The binder covered a surface of KdsC, the 3-deoxy-D-manno-octulosonate 8-phosphate phosphatase from Magnetococcales, formed by exposed strands, neighboring helices and a loop. All structures and binding effects described here came from computation rather than measurement.

Target sequence: MMATAEPWQGTLGDKGRRIRLIALDVDGVLTDGGIYYGNAGEELKRFHVRDGLGVRLMVDAGIQVGVITARRSELVARRAKELGMTFIHQGVKDKWHCFEQQITQLNIPLEQCGFMGDDLIDLPILTRVGLATTPADGHAEVKKRVDWVAPQPGGNGAVRALADQILQLQGHWDGVLAKYDALP

Starting design, a 70-residue minibinder: RYRLSLVDEDDEDVRVVRRIVRRFGIDPNRPEVIVDDDDEDGSGIVYIAIYYTKPGEDPWMIQVRYRRRR

Computed backbone of the complex, before any changes:
């Protein structure tokens, strides 16, 4: 879907306006959850191009954006750097502790933090964070507990839908559009 | 960067990309398959981004990391 969604209303809109930091899971959020290795030792990950621009736009707007993932992949590190992500945590056993340490280091309170996660390992963050989100194909128990379920699936627009909402709610959207209207 | 359909299959990296693209059900001869590669300091570790847009779908890319065989 290419049309801009209506901005969140009420309490959800208030939560979006407060956000200064977004942390993302990788598998099932930035990807479709597929894990791919080639027969000759290749490692592969499939990313969604529009999700990437969404992350870049949030970073350019001054929002801290990063990943927290239980897996370890050089492809994730490379993608995160390419998108200008502020923090990258891989091989994480305790996502909540990792997240808590990161936001303490940045001096950003929980109510100004959002997270997108898709599975049960994400619940400790999702049940505490100021804006809890999941893709359309997130685990059923996660969907019951988040503030917002994206209309798009993981690795196929969910992160972009979140980014567009945040950018609109925080008044960045007109500037984003003007930037691209002015390009040669 | 290069369009996959226009390059010589004799190149090792091209063969790897063509094999990967086929695994994802994409004909490597389609003109919309674009490859962007990056060789880290001659280390033999290659990073490849394969961009593809299906009609009616959002564009996506496959990142690939492998050690080149000499």
């Amino acid at each position: 879907m290419m049309a801009t969604a209506e901005p969140w209303q009420g309490t959800l809109g208030d939560k979006g306006r407060r956000i200064r930091l977004i942390a993302l899971d990788v598998d099932g959020v930035l990807t479709d959850g597929g894990i791919y290795y080639g027969n000759a030792g290749e490692e592969l990950k499939r990313f969604h191009v529009r999700d990437g621009l969404g992350v870049r736009l949030m970073v350019d707007a001054g929002i801290q954006v990063g990943v927290i993932t239980a897996r370890r992949s050089e492809l994730v590190a490379r993608r995160a750097k390419e998108l200008g992500m502020t923090f990258i945590h891989q091989g994480v056993k305790d996502k909540w502790h990792c997240f808590e340490q990161q936001i303490t280091q940045l001096n950003i309170p929980l109510e100004q933090c959002g997270f997108m996660g898709d599975d049960l390992i994400d619940l400790p963050i999702l049940t505490r964070v100021g804006l809890a989100t999941t893709p359309a194909d997130g685990h059923a128990e996660v969907k019951k507990r988040v503030d917002w379920v994206a209309p798009q699936p993981g690795g196929n627009g969910a992160v972009r839908a979140l980014a567009d909402q945040i950018l609109q709610l925080q008044g960045h959207w007109d500037g984003v559009l003007a930037k691209y209207d002015a390009l040669p | 960067r290069y369009r996959l359909s226009l390059v010589d299959e004799d190149d090792e990296d091209v063969r790897v990309v063509r094999r990967i693209v086929r695994r994802f059900g994409i004909d490597p001869n389609r003109p919309e398959v674009i490859v962007d590669d990056d060789d880290e300091d001659g280390s033999g570790i290659v990073y490849i981004a394969i961009y593809y847009t299906k009609p009616g779908e959002d564009p996506w890319m496959i990142q690939v990391r492998y050690r080149r065989r000499r």

The binder's third strand paired with the target backbone between Glu43 and Val49, while its first helix lay against the target's Tyr36 and Leu44. Each round modified the best design so far, called the baseline.

Round 1 tested R65H. The binder's Arg65 formed a backbone hydrogen bond with the target's Glu43 and rested against Glu74 and Leu75. With R65H in place, the target was predicted to be engaged less well than by the baseline. No reliable binding arrangement emerged, perhaps because histidine lacks arginine's reach and steady positive charge near Glu74.

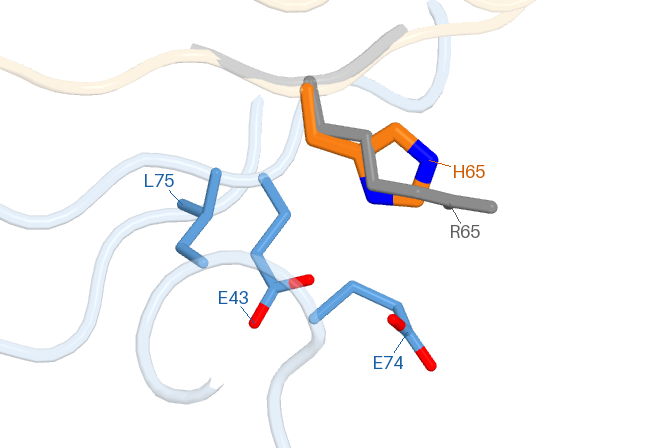
R65H near the target's Glu43, Glu74 and Leu75, with the old side chain gray, the new one orange and target residues blue. Only one of the repeated predictions is pictured each time, with dashes for its possible hydrogen bonds; the text counts only contacts that most of the models share.

Round 2 introduced I62M in the pairing strand, where isoleucine contacted the target's Leu44 and Arg46. All told, the variant was expected to bind more weakly. Methionine kept both contacts, although the binder's Asp58 stopped packing against the target's Arg50. A flexible side chain may have supported the strand less well.

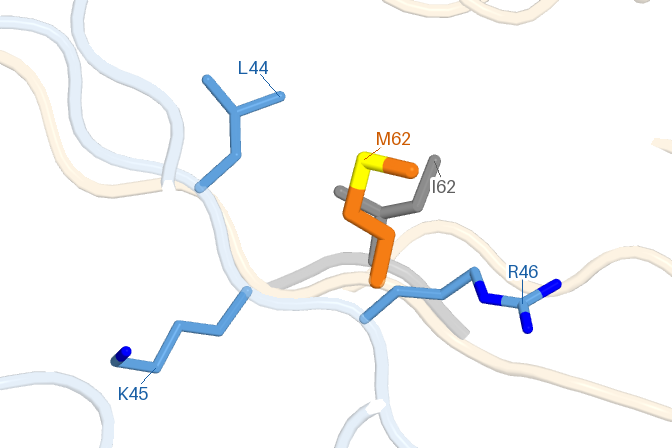
I62M beside the target's Leu44, Lys45 and Arg46.

Round 3 tried R65Y, again replacing the arginine beside the target's Glu74 and Leu75. The variant performed worse than the baseline in the prediction. Its placement was uncertain, as with histidine, suggesting that a ring could not replace a long, flexible cation.

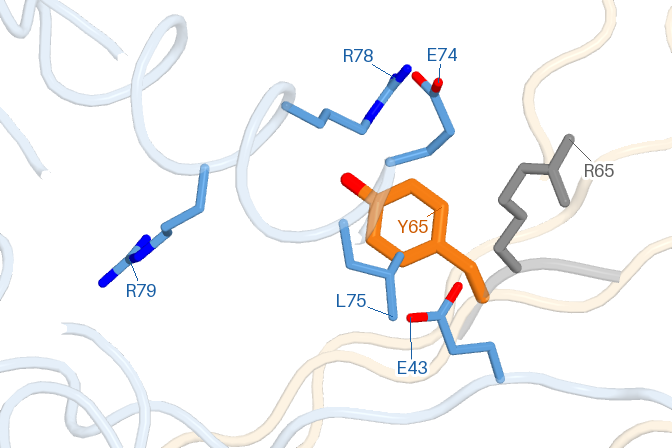
R65Y, overlaid on the earlier pose, near the target's Glu43, Glu74 and Leu75.

Round 4 made V64P at a strand residue touching the target's Leu44. With proline in place, modelled engagement was far poorer. The binder could not be positioned reliably. Proline lacks an amide hydrogen and restricts the backbone, so it probably distorted the pairing strand.

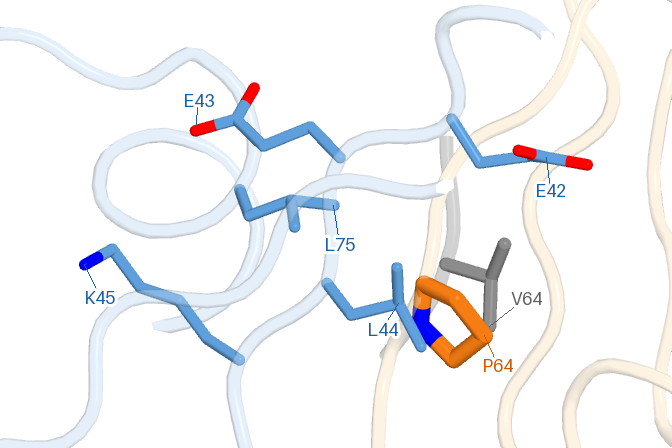
V64P, overlaid on the earlier pose, near the target's Glu43, Leu44 and Lys45.

Round 5 combined V16L, I20L, W60D and Q63M. In the binder's helix, Val16 grazed the target's Glu42 and Ile20 met Leu44. In its strand, Trp60 lay against Arg46, while Gln63 paired with the Lys45 backbone and touched Phe47 and Leu75. Overall, the variant was predicted to bind more strongly and became the baseline. Leu16 pressed against Glu42, Leu20 retained Leu44, and Asp60 added a salt bridge to Arg46. Met63 kept glutamine's contacts and also reached Arg78 and Arg79. Charge pairing and fuller nonpolar packing were plausible contributors, but no single substitution could be credited.

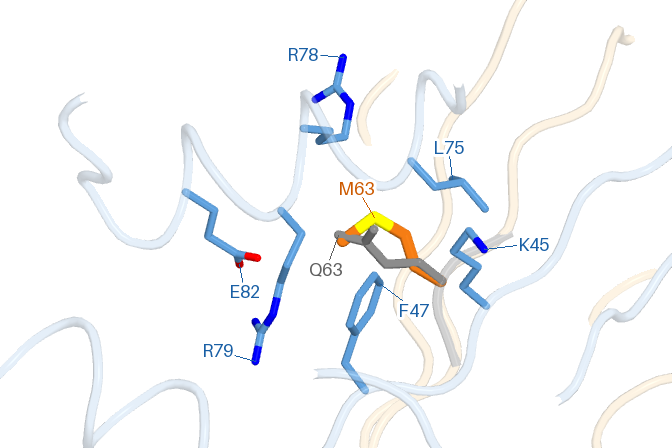
Q63M among the target's Phe47, Leu75, Arg78 and Arg79.

Round 6 tested L20V at the helix position facing the target's Leu44. The variant outperformed the baseline computationally and was carried forward. Valine kept the same contact, leaving the gain unexplained, although a smaller side chain may have fitted more comfortably.

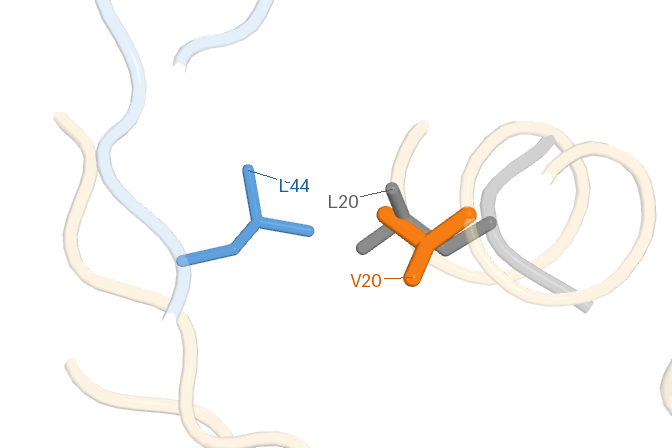
L20V opposite the target's Leu44.

Round 7 introduced F24N, replacing a helix phenylalanine that lay against the target's Tyr36. With asparagine there, predicted engagement fell below the baseline. Asn24 only skimmed Tyr36, and the binder's Arg23 lost its hydrogen bond to the target's Tyr37 backbone. The aromatic ring had probably helped seat the helix.

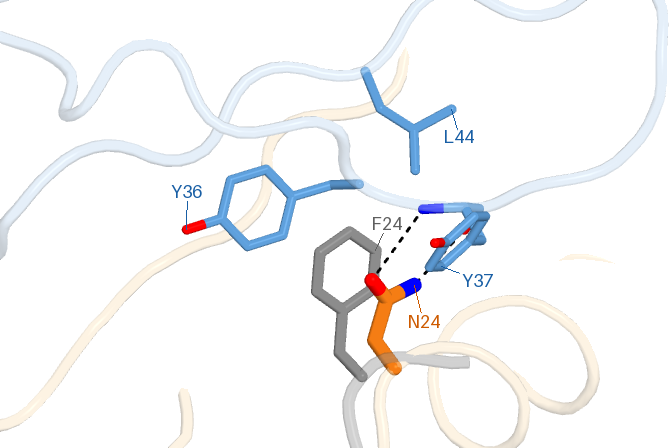
F24N near the target's Tyr36, Tyr37 and Leu44.

Round 8 made I62L at the isoleucine bridging the target's Leu44 and Arg46. On balance, the variant was expected to bind far more weakly. Leucine retained Arg46 but lost Leu44. Together with the methionine result, this suggested that shape mattered beyond hydrophobicity, as isoleucine branches next to the backbone and suits strands.

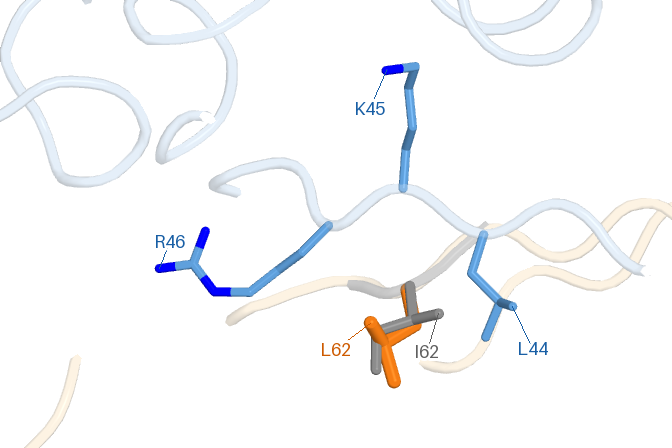
I62L beside the target's Leu44, Lys45 and Arg46.

Round 9 tested Y52N in the binder's second strand, where tyrosine made marginal contact with the target's Arg46. The variant's modelled performance was worse than the baseline's. Asn52 made no lasting target contact, and the binder's Asp60 lost a hydrogen bond to the target's His48. The ring may have supported neighboring interface residues.

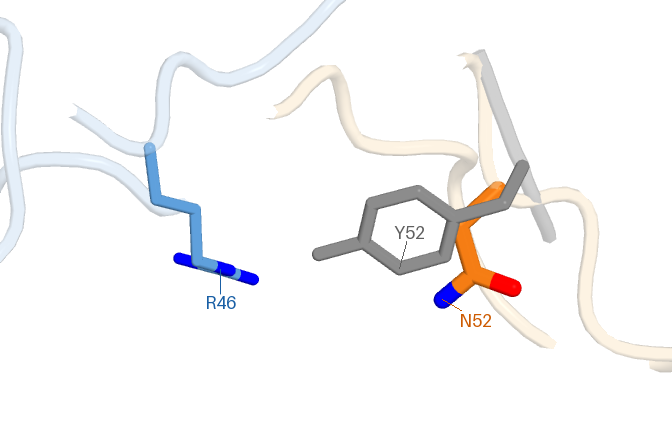
Y52N near the target's Arg46.

Round 10 introduced D60H, replacing an aspartate that formed a salt bridge with the target's Arg46 and a hydrogen bond with His48. With histidine in place, the target was predicted to be engaged better, and the variant became the baseline. His60 hydrogen-bonded to Arg46, Asn156 and the Gly155 backbone, and nestled against Arg46, Phe47 and His48. The binder's Phe24 and Tyr52 also gained contacts with Arg46, while Pro59 took over from Asp58 in packing against the target's Arg50. A ring able to both pack and hydrogen-bond apparently outweighed the salt bridge.

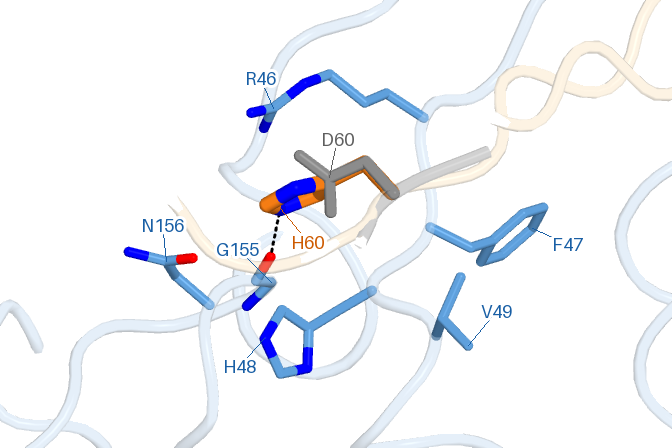
D60H among the target's Arg46, Phe47, His48, Gly155 and Asn156.

Round 11 made E57K at a loop residue that only brushed the target's Arg46. All told, expected binding was about the same, and the baseline was retained. Lys57 found no stable partner, and the binder's His60 lost its hydrogen bond to the target's Asn156. The position was probably too peripheral for its charge to matter much.

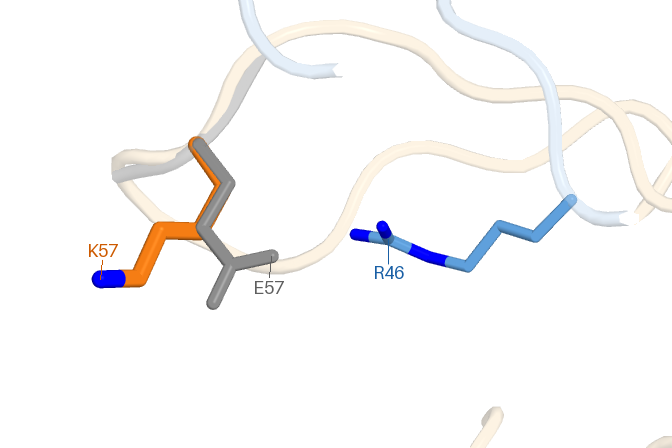
E57K near the target's Arg46.

Round 12 tested M63R. Methionine paired with the target's Lys45 backbone and filled the space among Phe47, Leu75, Arg78 and Arg79. The variant performed far worse than the baseline in the prediction. No dependable pose was found, plausibly because a positive charge had entered a partly nonpolar site bordered by two arginines.

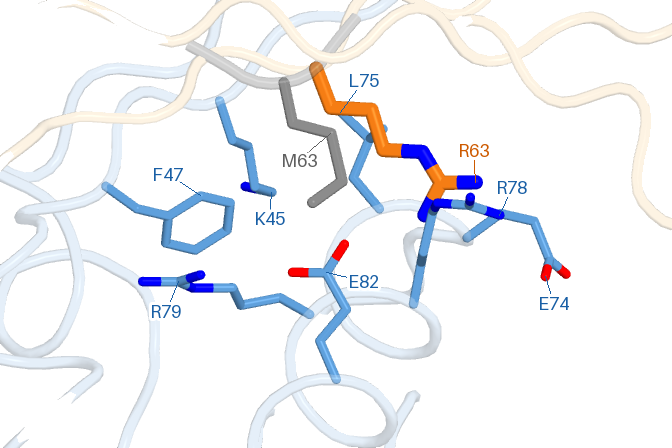
M63R, overlaid on the earlier pose, among the target's Phe47, Leu75, Arg78 and Arg79.

Round 13 combined Y47E, H60S, I62Q and Y66R. The binder's Tyr47 touched the target's Leu75 and Arg78, His60 spanned Arg46 to His48 and the Gly155–Asn156 loop, Ile62 met Leu44 and Arg46, and Tyr66 met Glu42. With these substitutions, modelled engagement was far poorer. The binding arrangement was unresolved. Replacing four packing side chains probably removed too much support, although their individual effects could not be separated.

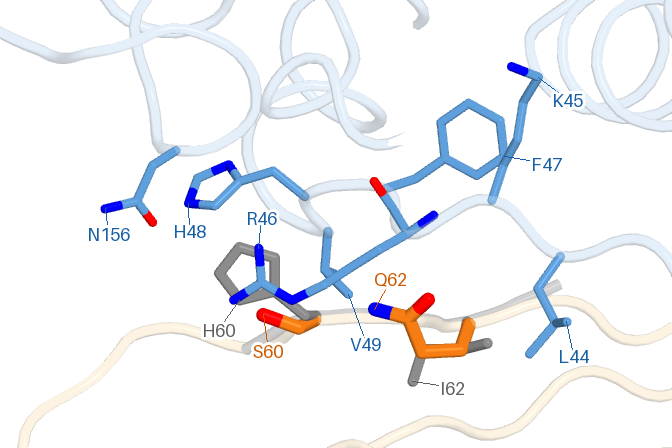
H60S and I62Q, overlaid on the earlier pose, near the target's Leu44, Arg46, His48 and Asn156.

Round 14 tried L16V, restoring the starting residue where leucine leaned on the target's Glu42. Overall, the variant was predicted to bind about as well, and Leu16 was kept. Valine made only glancing contact with Glu42, implying that this packing contributed little.

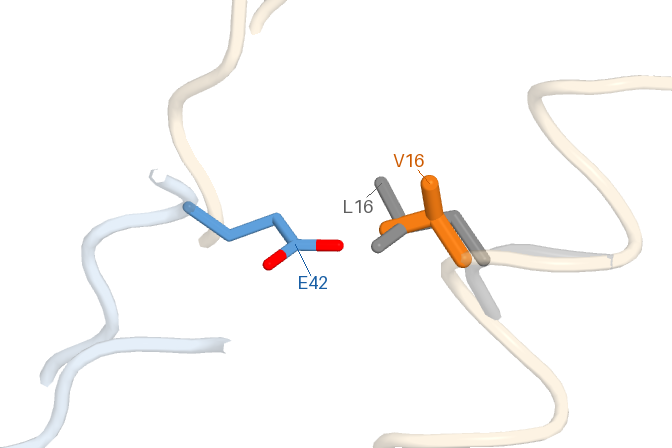
L16V beside the target's Glu42.

Round 15 introduced D58E in the binder's loop, where aspartate touched and hydrogen-bonded to the target's His48 and formed a salt bridge with Arg50. Computed performance was on par with the baseline, which stayed unchanged. Glutamate preserved these interactions, suggesting that the loop accommodated either acid.

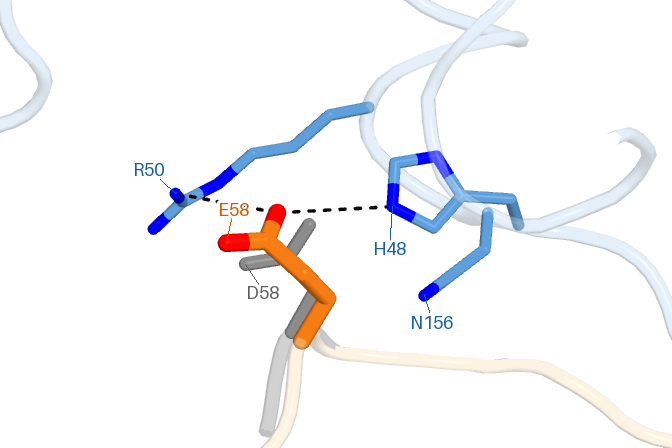
D58E near the target's His48 and Arg50.

Round 16 made Y52R at the tyrosine now hydrogen-bonded to the target's Arg46. With arginine in place, predicted engagement was far worse. Arg52 held no consistent target contact, though the binder's Asp58 regained packing against the target's Arg50. As with asparagine, losing the ring probably hurt, and repulsion from Arg46 may have added to the cost.

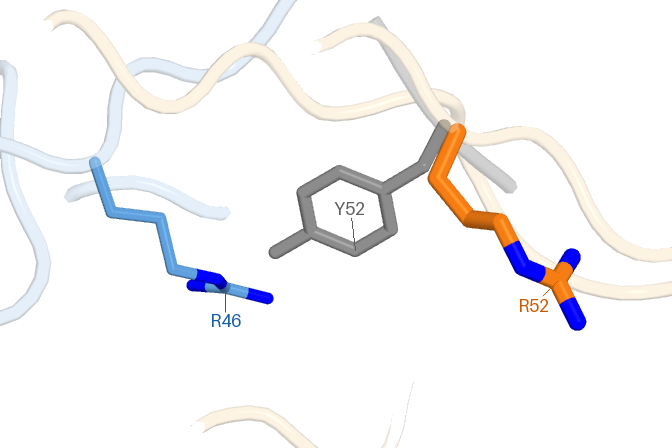
Y52R near the target's Arg46.

Round 17 combined R23I, Y47E, E57L and I62V. The binder's Arg23 contacted the target's Tyr36, Tyr47 met Leu75 and Arg78, Glu57 grazed Arg46, and Ile62 met Leu44 and Arg46. Taken together, the substitutions were expected to weaken binding greatly. Ile23 scarcely reached Tyr36, Glu47 gained a salt bridge to Arg78 but lost Leu75, Leu57 brushed Asn156, and Val62 kept both partners. Elsewhere, Leu16 lost the target's Glu42, and His60 lost its Arg46 hydrogen bond and Phe47 contact, while Tyr52 and Asp58 gained packing on Arg46 and Arg50, respectively. The losses apparently outweighed the gains, but no one substitution could be blamed.

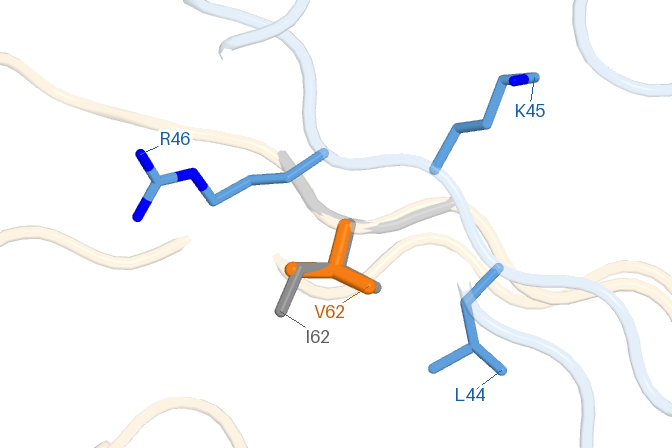
I62V beside the target's Leu44, Lys45 and Arg46.

The best design was that of round 10, carrying V16L, I20V, W60H and Q63M. It was predicted to bind far better than the starting design, with a confidently modelled interface.

Final sequence: RYRLSLVDEDDEDVRLVRRVVRRFGIDPNRPEVIVDDDDEDGSGIVYIAIYYTKPGEDPHMIMVRYRRRR

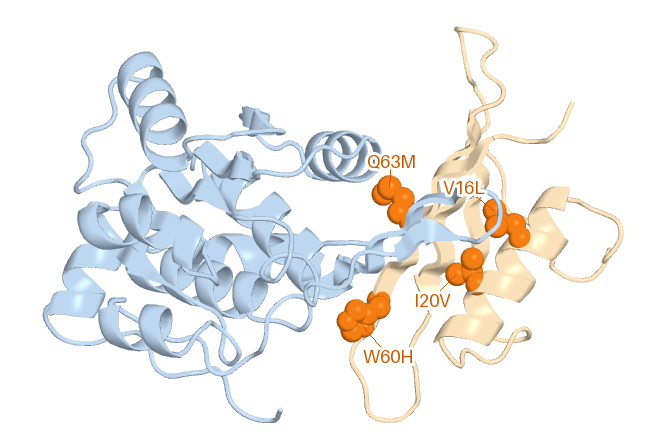
The final complex, with the target pale blue, the binder pale orange and side chains differing from the start as orange spheres.

Overall, the predictions favored a regular binder strand paired with the target's Glu43, Lys45, Phe47 and Val49. Along it, they favored histidine at 60 reaching Arg46 and the Gly155–Asn156 loop, isoleucine at 62 and valine at 64 against Leu44, and arginine at 65 beside Glu74. Methionine at 63 suited the Phe47–Leu75 site, although its benefit was never isolated. Support came from a compact valine at 20, aromatic rings at 24 and 52, and either acid at 58 facing Arg50, while positions 16 and 57 tolerated the single changes tried. The predictions disfavored proline in the pairing strand, leucine or methionine at 62, rings at 65, asparagine at 24 or 52, and arginine at 52 or 63, where the target presented arginines of its own.